The binder covers a surface made of two short helical stretches, the loops beside them and the start of a third helix. The target is a zinc-ribbon domain-containing protein from Pseudomonas protegens, and the binder is an antibody Fv. Every structure and binding effect here is computed, not measured.

The target sequence: MRSNIKAMKNMARARGGDCLSKEYVDSATKLQWQCSIGHTWYAIPHSITQGRWCPECSFLAKCRNEQKRRRYL

The starting design, our first lead: VH: EVQLLESGPGLVKPSQTLSLTCTVSGGSISSIGVRWSWIRQHPGKGLEWIGYIFYSGNTYYNPSLKSRVAMSVDTSKNQFSLTLSSVTAADTAVYYCARLGREGPGFDIWGQGTLVTVSS VL: DIQMTQSPSSLSASVGDRVTIACRASQSIYALLNWYQQKPGKAPKLLIYAASRLQSGVPSRFSGSGSGTDFTLTISSVRPEDFATYFCQQAFNVSFTFGQGTKVDIK

Predicted complex (target, then binder):
């Protein structure tokens, strides 16, 4: 259990963020994650180990691209 | 587009301190969440991550180098820097600066690299 | 530290061949594995992230697979511009580590 929460915190640090939860249960029990710019969200560890990260940063990146494209209409 | 360029002396004497600077152009070093990184490549060998720094000054270093390495950022010059103390011939390598984006699972922008030779 | 071991160290291939490169991690890194291409005198270029996701601008003949400890980079039909050295890199933990590289040469 403790080694697994340490693994989750280390994995989050590789993405520039943190895992704010104190205990790991299993790969299907949501933890709280934080990205490098401070967004927080809940996701199961499996999503993170498959390479997903902050949904808000992903959404904002899409919005900026759409706005740049629209400026040239 | 963001570009990175390494600069610094190409020859350093043993026991001295290696100092390199990376200049960021086409974008701001003050990008929140971006991790500005140093990676080196030994002659004919693989790559070794040295560390990264956020524009706030927060750093993470490779444990094998932590006692000898320091990184800093100068936001007014749009630059970040590396020092590596007490160098030996084993520190001879091509040194790259690289960007690890805020969502980034990988190093998506690299400088051209600069060879640093440690020799008497 | 997580050790990344690539095999083979080098290989020769003809244009049009299917090329397969292996990377093994000393412990599970789940799907958090990146691949880079490096041509002589040039910086590495990110090809694949999260084991199987193509970086923007990378040709579809490149693909990646695997999870846990065993990973594969595949070039379905090798082209002249693909003769280079390929590196894997674990993105699971800081401190990031790279494989020793696989050189792909023209036969």
């Amino acid at each position: 259990m403790r080694s697994n929460i340490k693994a989750m915190k280390n994995m989050a640090r590789a993405r520039g963020g943190d895992c704010l939860s104190k205990e790991y249960v299993d790969s299907a029990t949501k933890l709280q994650w934080q990205c490098s710019i401070g967004h927080t969200w809940y996701a199961i560890p499996h999503s993170i180990t498959q390479g997903r990260w902050c949904p808000e940063c992903s959404f904002l990146a899409k919005c900026r691209n759409e706005q740049k494209r629209r400026r040239y209409l | 587009e963001v570009q990175l360029l390494e600069s610094g002396p190409g020859l350093v004497k043993p026991s001295q301190t290696l100092s390199l600077t990376c200049t960021v152009s086409g974008g701001s070093i003050s990008s929140i969440g971006v991790r500005w990184s140093w990676i080196r490549q030994h002659p004919g060998k693989g790559l070794e991550w040295i560390g990264y720094i956020f524009y706030s000054g927060n750093t993470y270093y490779n444990p094998s180098l932590k006692s000898r390495v320091a990184m800093s950022v100068d936001t007014s010059k749009n630059q970040f820097s590396l020092t590596l103390s007490s160098v030996t011939a084993a520190d001879t390598a091509v040194y790259y600066c690289a960007r690890l984006g805020r969502e980034g699972p990988g190093f998506d922008i690299w400088g051209q690299g600069t060879l640093v030779t440690v020799s008497s | 530290d997580i050790q990344m071991t690539q095999s083979p160290s080098s290989l020769s291939a003809s244009v049009g061949d299917r090329v397969t490169i292996a990377c093994r991690a000393s412990q599970s890194i789940y799907a958090l594995l990146n691949w880079y291409q490096q041509k002589p005198g040039k910086a590495p270029k990110l090809l694949i992230y999260a084991a199987s996701r193509l970086q923007s601008g990378v040709p579809s003949r490149f693909s990646g697979s695997g999870s846990g400890t065993d990973f594969t980079l595949t070039i379905s039909s090798v082209r002249p511009e693909d003769f280079a050295t390929y590196f894997c890199q674990q993105a699971f933990n800081v401190s990031f580590t790279f494989g020793q590289g696989t050189k792909v040469d023209i036969k």

Binder residues carry VH or VL and are numbered sequentially along each chain; all other residues belong to the target.

## An aspartate in CDR-L3

VL F92 rests against M11. After VL F92D, is the binder predicted to attach better? No, far less well. No reliable docking arrangement emerges, probably because a short, charged carboxylate is a poor partner for a greasy methionine.

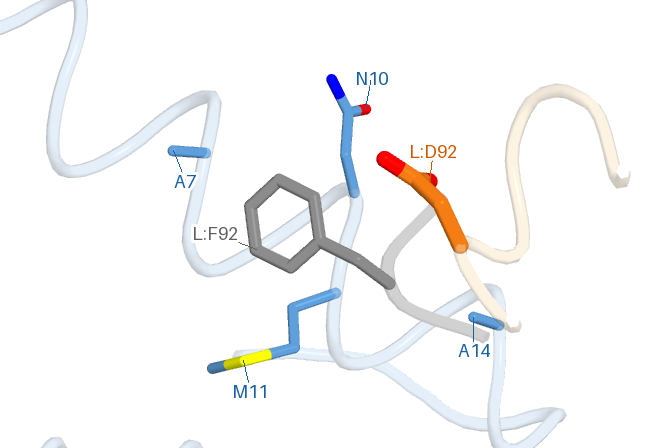
VL F92D, laid onto the earlier pose near M11 and A14, with the old side chain gray, the new one orange and target residues blue. Each close-up shows one of several predicted models, with close polar atoms joined by dashes; the description keeps to bonds found in a majority of the models.

## A valine in CDR-H1

VH R35 hydrogen-bonds to the backbone of A14 and R15 and lies against R15 and G16. Is VH R35V worth keeping? Yes, predicted binding improves, and this becomes the current lead. Valine only grazes the target, but VH Y52 now settles against R13 and G16, and VH L100 against R15. The smaller side chain may give these neighbours room.

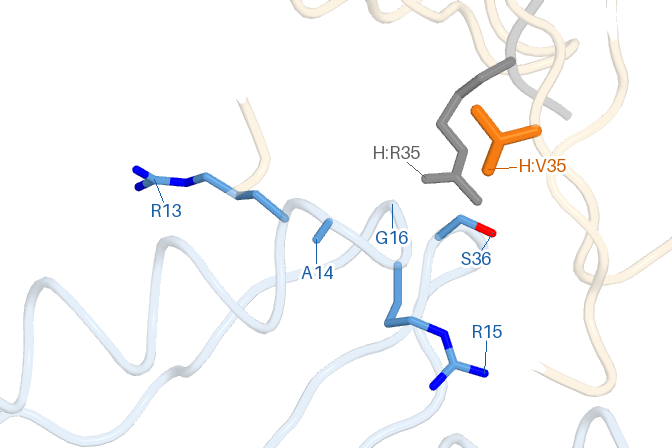
VH R35V beside A14, R15, G16 and S36.

## Adjacent CDR-H1 positions

VH V34 and VH V35 both brush S36, the latter also R15 and G16. Does VH V34I/V35R tighten or loosen the modelled complex? It loosens it. Arginine regains its bond to A14, but isoleucine makes no lasting contact, and the packing just gained by VH Y52 and VH L100 disappears. That loss may be the cost, though either edit could be responsible.

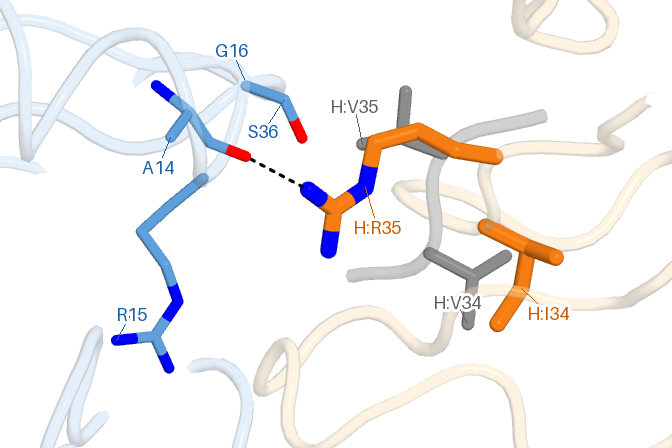
VH V34I/V35R beside A14, R15, G16 and S36.

## Three aromatic rings

VH Y55 skims I37, VL F92 meets M11 and VL F96 meets A14. Would VH Y55V with VL F92L/F96L be a stronger or weaker candidate? Much weaker, by prediction. VL L92 still reaches M11, but VL L96 hardly reaches A14, VH V55 loses touch, and VH Y52 shifts from R13 to A14. Together, the smaller side chains probably fill the interface less well.

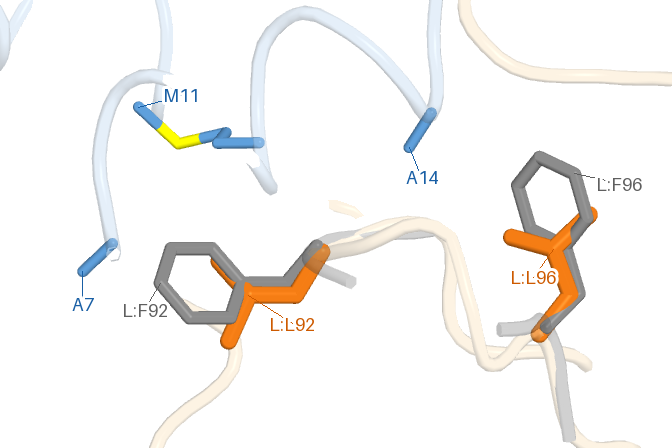
VL F92L/F96L beside A7, M11 and A14.

## Two glutamines and a lysine

VH S31 grazes R64, VH V35 grazes the loop around G16, and VL F92 covers M11. Any binding penalty from VH S31Q/V35Q with VL F92K? Yes, a large predicted one, with no dependable placement of the binder. A charge facing M11 is again a suspect, though the glutamines may contribute.

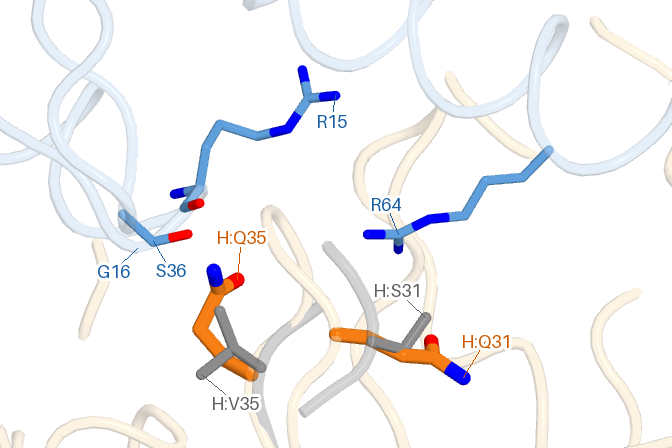
VH S31Q/V35Q, laid onto the earlier pose near R15, G16, S36 and R64.

## Edits in three loops

VH I32 contacts I37 and L60, VH E103 skims R15 and G51, and VL A31 lies against Q50 while bonding backbone to backbone with T49. Does VH I32S/E103F with VL A31S improve modelled attachment? No, it is far poorer, and the binder's position becomes uncertain. Removing hydrophobic cover from I37 is one plausible cause among three.

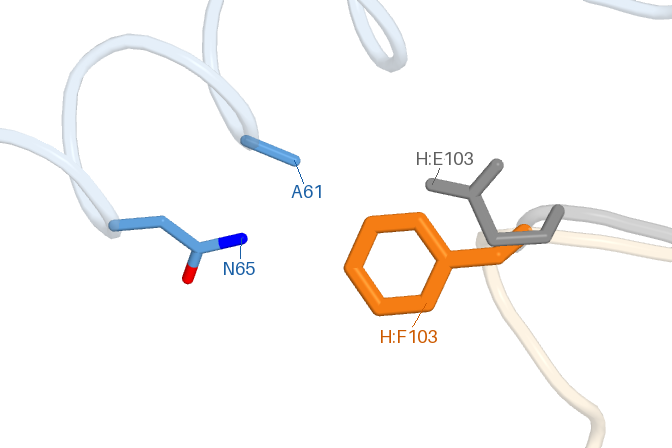
VH E103F, laid onto the earlier pose near A61 and N65.

## Glycine and proline in CDR-H3

VH G104 lightly touches R15, and VH P105 presses against it. Is VH G104N/P105T worth adopting? No, predicted binding declines. Threonine keeps the R15 contact and asparagine makes no steady one, while VH G33 and VH Y60 gain hydrogen bonds to S36 and R13. The contacts explain little; the original pair may have helped shape the loop.

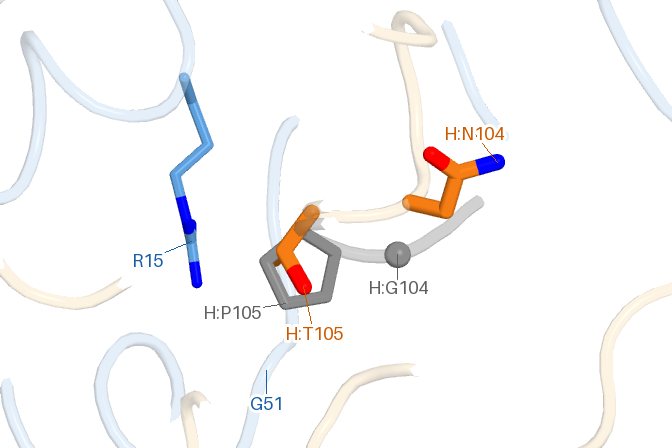
VH G104N/P105T beside R15 and G51.

## Two leucines

VH I32 sits against I37 and L60, while VH E103 makes only glancing contact with R15 and G51. Does VH I32L/E103L tighten or loosen the computed complex? It tightens it, and both edits enter the current lead. VH L32 keeps I37, and VH L103 nestles against C57 while its backbone bonds to R15. The VH G33 and VH Y60 bonds appear here too. A nonpolar side chain may suit C57 better than a carboxylate, but neither edit is tested alone.

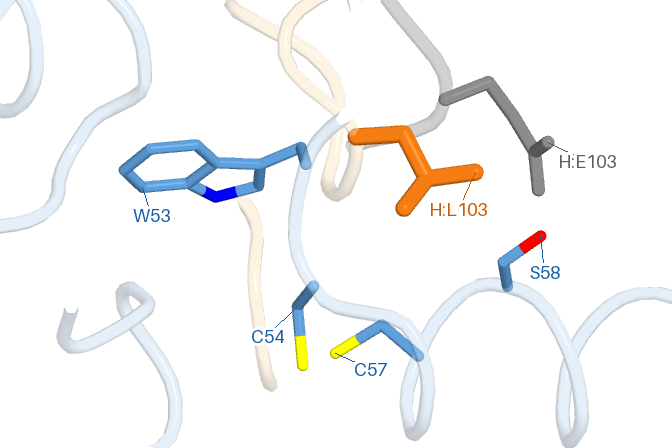
VH E103L beside W53, C54, C57 and S58, with the old binder laid onto the new pose.

## A pair in CDR-L1

VL Y30 leans on T49, and VL A31 bonds to its backbone and touches Q50. Is VL Y30H/A31D a stronger or weaker candidate? Far weaker, the prediction suggests, and no convincing complex forms. A smaller ring and a new charge may disturb this close approach to the target's helix.

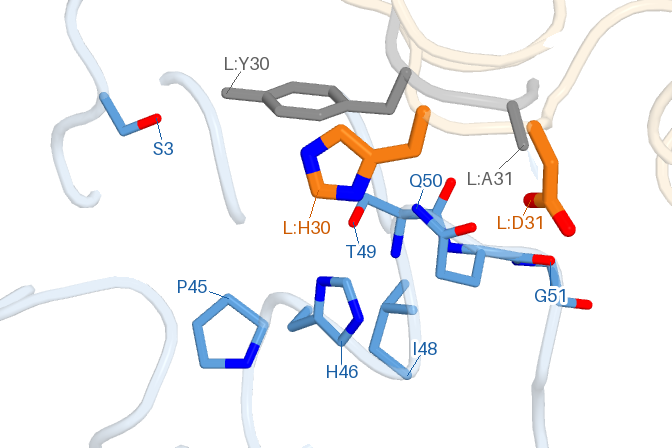
VL Y30H/A31D, laid onto the earlier pose near I48, T49, Q50 and G51.

## A serine in CDR-H3

VH G104 just reaches R15. Any predicted penalty from VH G104S? None, and no bonus either, so the current lead stays. Serine makes the same faint contact, suggesting room for a small side chain here.

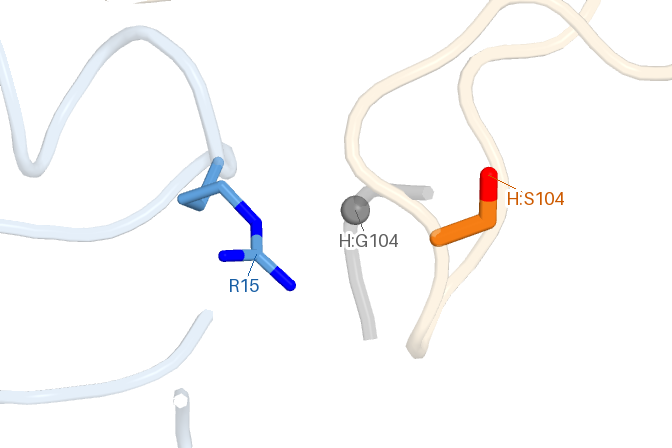
VH G104S beside R15.

## Proline, arginine and glycine

VH L32 contacts I37, VH Y60 rests on and bonds to R13, and VL Y30 contacts T49. After VH L32P/Y60R with VL Y30G, is attachment expected to be better? No, much worse, and the binder cannot be placed with confidence. Three contacting side chains change at once, and the new arginine could be repelled by R13.

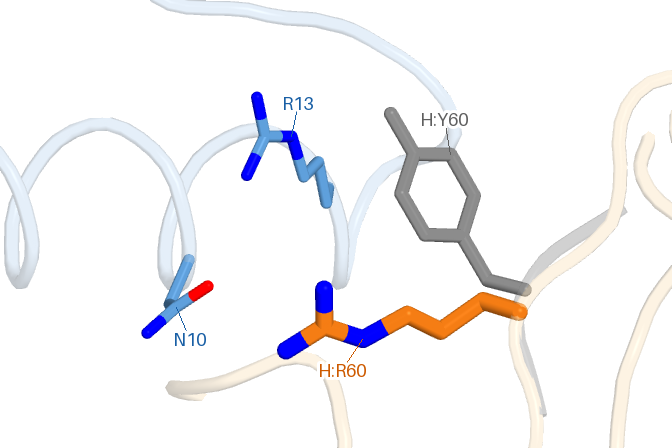
VH Y60R, laid onto the earlier pose near N10 and R13.

## A methionine in CDR-L3

VL A91 brushes A14. Would VL A91M be worth keeping? No, computed binding falls. Methionine only skims A14 and R15, while VH F54 loses its contact with S36. The added bulk may nudge the binder aside without earning useful packing.

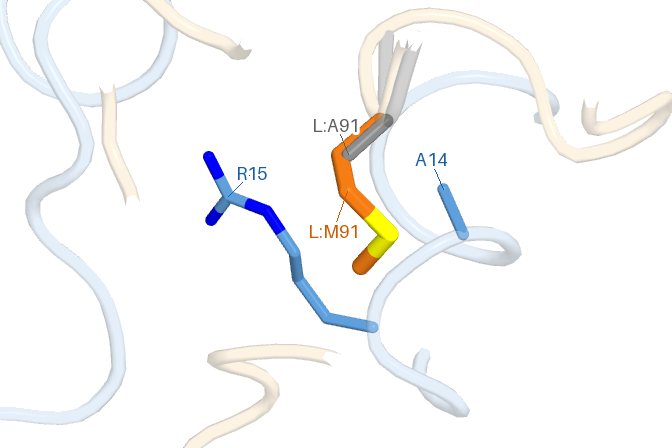
VL A91M beside A14 and R15.

## The CDR-H1 glycine

The backbone of VH G33 hydrogen-bonds to S36. Does VH G33V tighten or loosen the modelled complex? It loosens it. That bond goes, as does the packing of VH Y52 with R13 and VH R102 with C57. A branched side chain probably hinders the close approach that glycine allows.

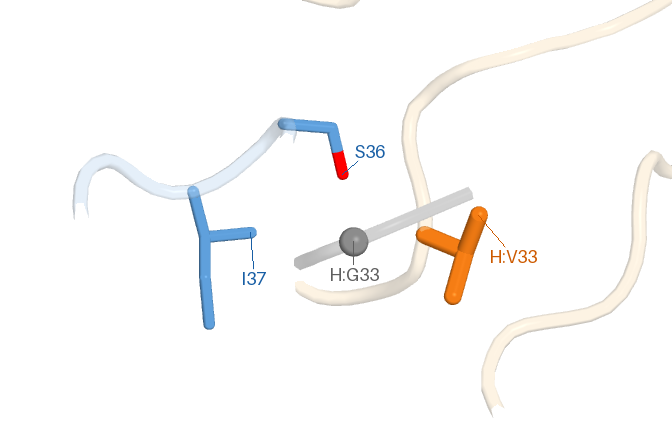
VH G33V beside S36 and I37.

## A glutamate and a leucine

VH G33 bonds to S36, and VH R102 lies against I37 and C57, near the like-charged R64. Is VH G33E/R102L a stronger or weaker candidate? Much weaker in prediction, with no trustworthy binding arrangement. Given the valine result, losing glycine is a likely cause, which leaves the leucine's effect unknown.

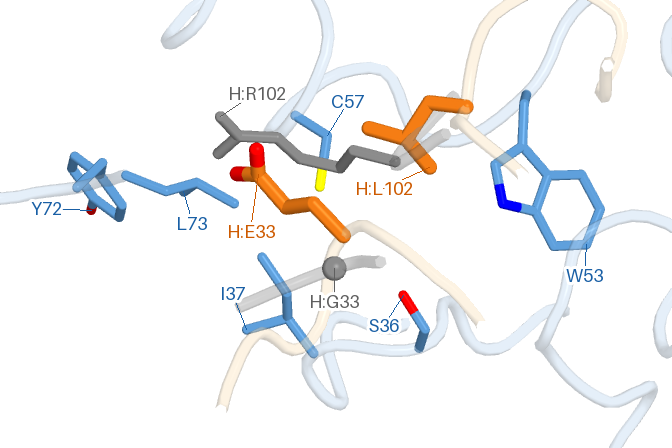
VH G33E/R102L, laid onto the earlier pose near S36, I37, W53 and C57.

## One ring from each chain

VH Y52 lies against R13 and bonds to its backbone, and VL F92 covers M11. Any penalty from VH Y52L with VL F92S? Yes, a heavy one is predicted. Both replacements merely graze their old partners, and the VH G33 bond to S36 and the VH L103 contact with C57 vanish. Uncovering M11 may matter, as every design without VL F92 has fared badly.

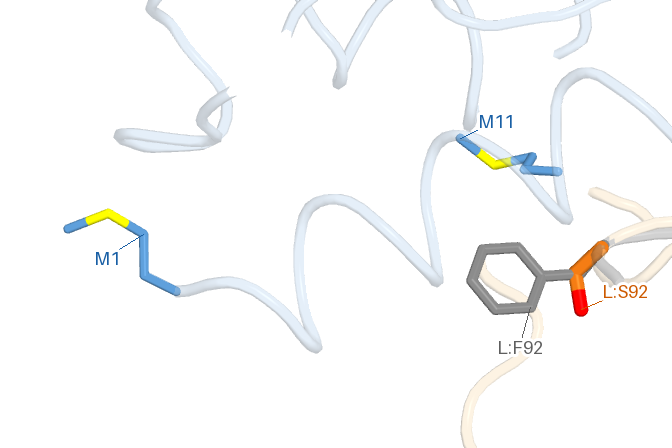
VL F92S beside M1 and M11.

## An arginine and two prolines

VH V35 skims G16 and S36, and VH R102 contacts I37 and C57 near R64. VL V94 lies along N10, R13 and A14, with a backbone bond to N10. Does VH V35R/R102P with VL V94P improve predicted attachment? Yes, and all three edits join the current lead.

VH R35 again bonds to the backbone of A14 and R15. VH P102 keeps I37 without a positive charge near R64, VL P94 keeps its packing but not the bond, and VL F92 also reaches A7, although VH Y52 leaves R13. The prolines may steady their loops. Since valine outdid this arginine earlier, its value probably depends on its surroundings, and no single edit can take the credit.

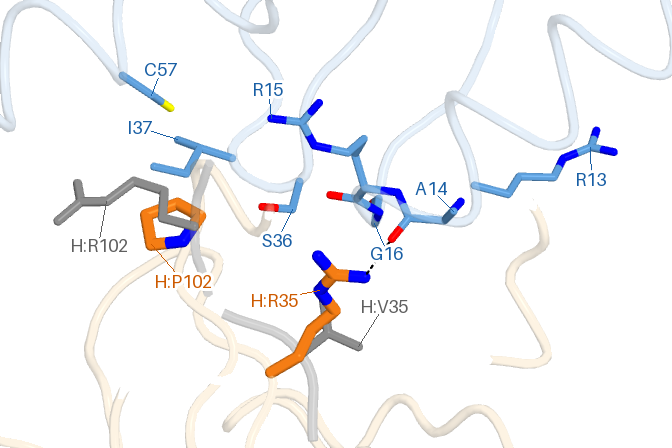
VH V35R/R102P beside A14, R15, G16, I37 and C57.

## A phenylalanine and a serine

VH L32 rests on I37, and VL P94 on N10, R13 and A14. Is VH L32F with VL P94S worth adopting? No, predicted binding drops sharply. Phenylalanine keeps I37, but serine only brushes R13 and A14, and VH G33 loses its bond to S36. Thinner packing on the helix or crowding in CDR-H1 could be responsible.

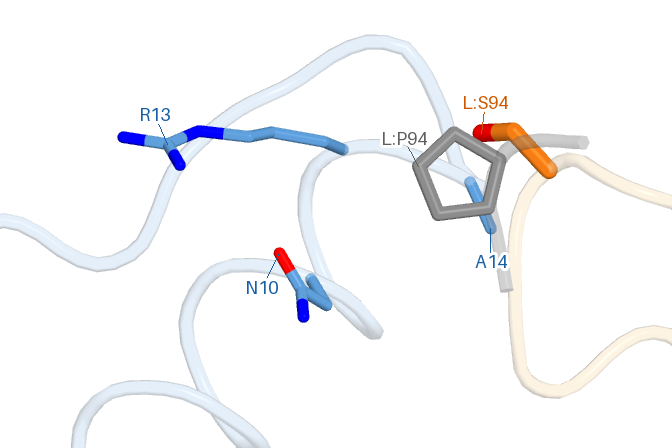
VL P94S beside N10, R13 and A14.

## What this target asks of a binder

The best design carries VH I32L/R102P/E103L and VL V94P, with VH R35 restored. It is predicted to bind far better than the start, though its modelled interface is only moderately confident.

Its sequence: VH: EVQLLESGPGLVKPSQTLSLTCTVSGGSISSLGVRWSWIRQHPGKGLEWIGYIFYSGNTYYNPSLKSRVAMSVDTSKNQFSLTLSSVTAADTAVYYCARLGPLGPGFDIWGQGTLVTVSS VL: DIQMTQSPSSLSASVGDRVTIACRASQSIYALLNWYQQKPGKAPKLLIYAASRLQSGVPSRFSGSGSGTDFTLTISSVRPEDFATYFCQQAFNPSFTFGQGTKVDIK

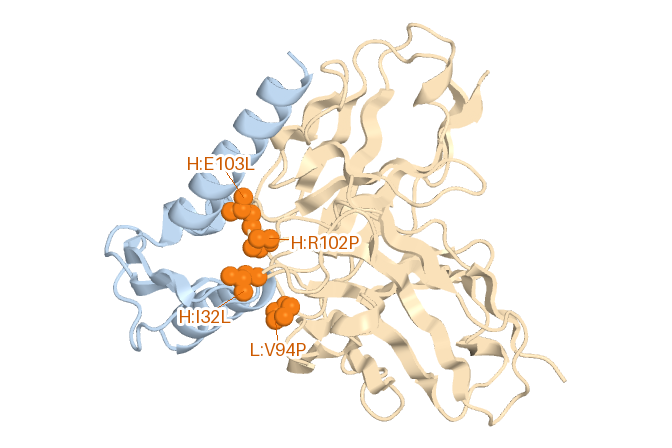
The whole final complex, with the target pale blue, the binder pale orange and side chains that differ from the start as orange spheres.

The predictions favor nonpolar cover for the helix from A7 to A14: phenylalanine at VL 92 over M11, with VL F96 and proline or valine at VL 94 alongside. They also favor glycine at VH 33 for the backbone bond to S36 and a small residue at VL 91.

On evidence from combined edits, they favor an aliphatic side chain at VH 32 and proline at VH 102 against I37, leucine at VH 103 against C57, and keeping VL Y30 and VL A31 at T49. VH 35 can hold valine or a backbone-bonding arginine, depending on context, and VH 104 tolerates serine.

They disfavor charged or small polar residues facing M11, added bulk at VH 33 or VL 91, and stripping several contacting rings at once.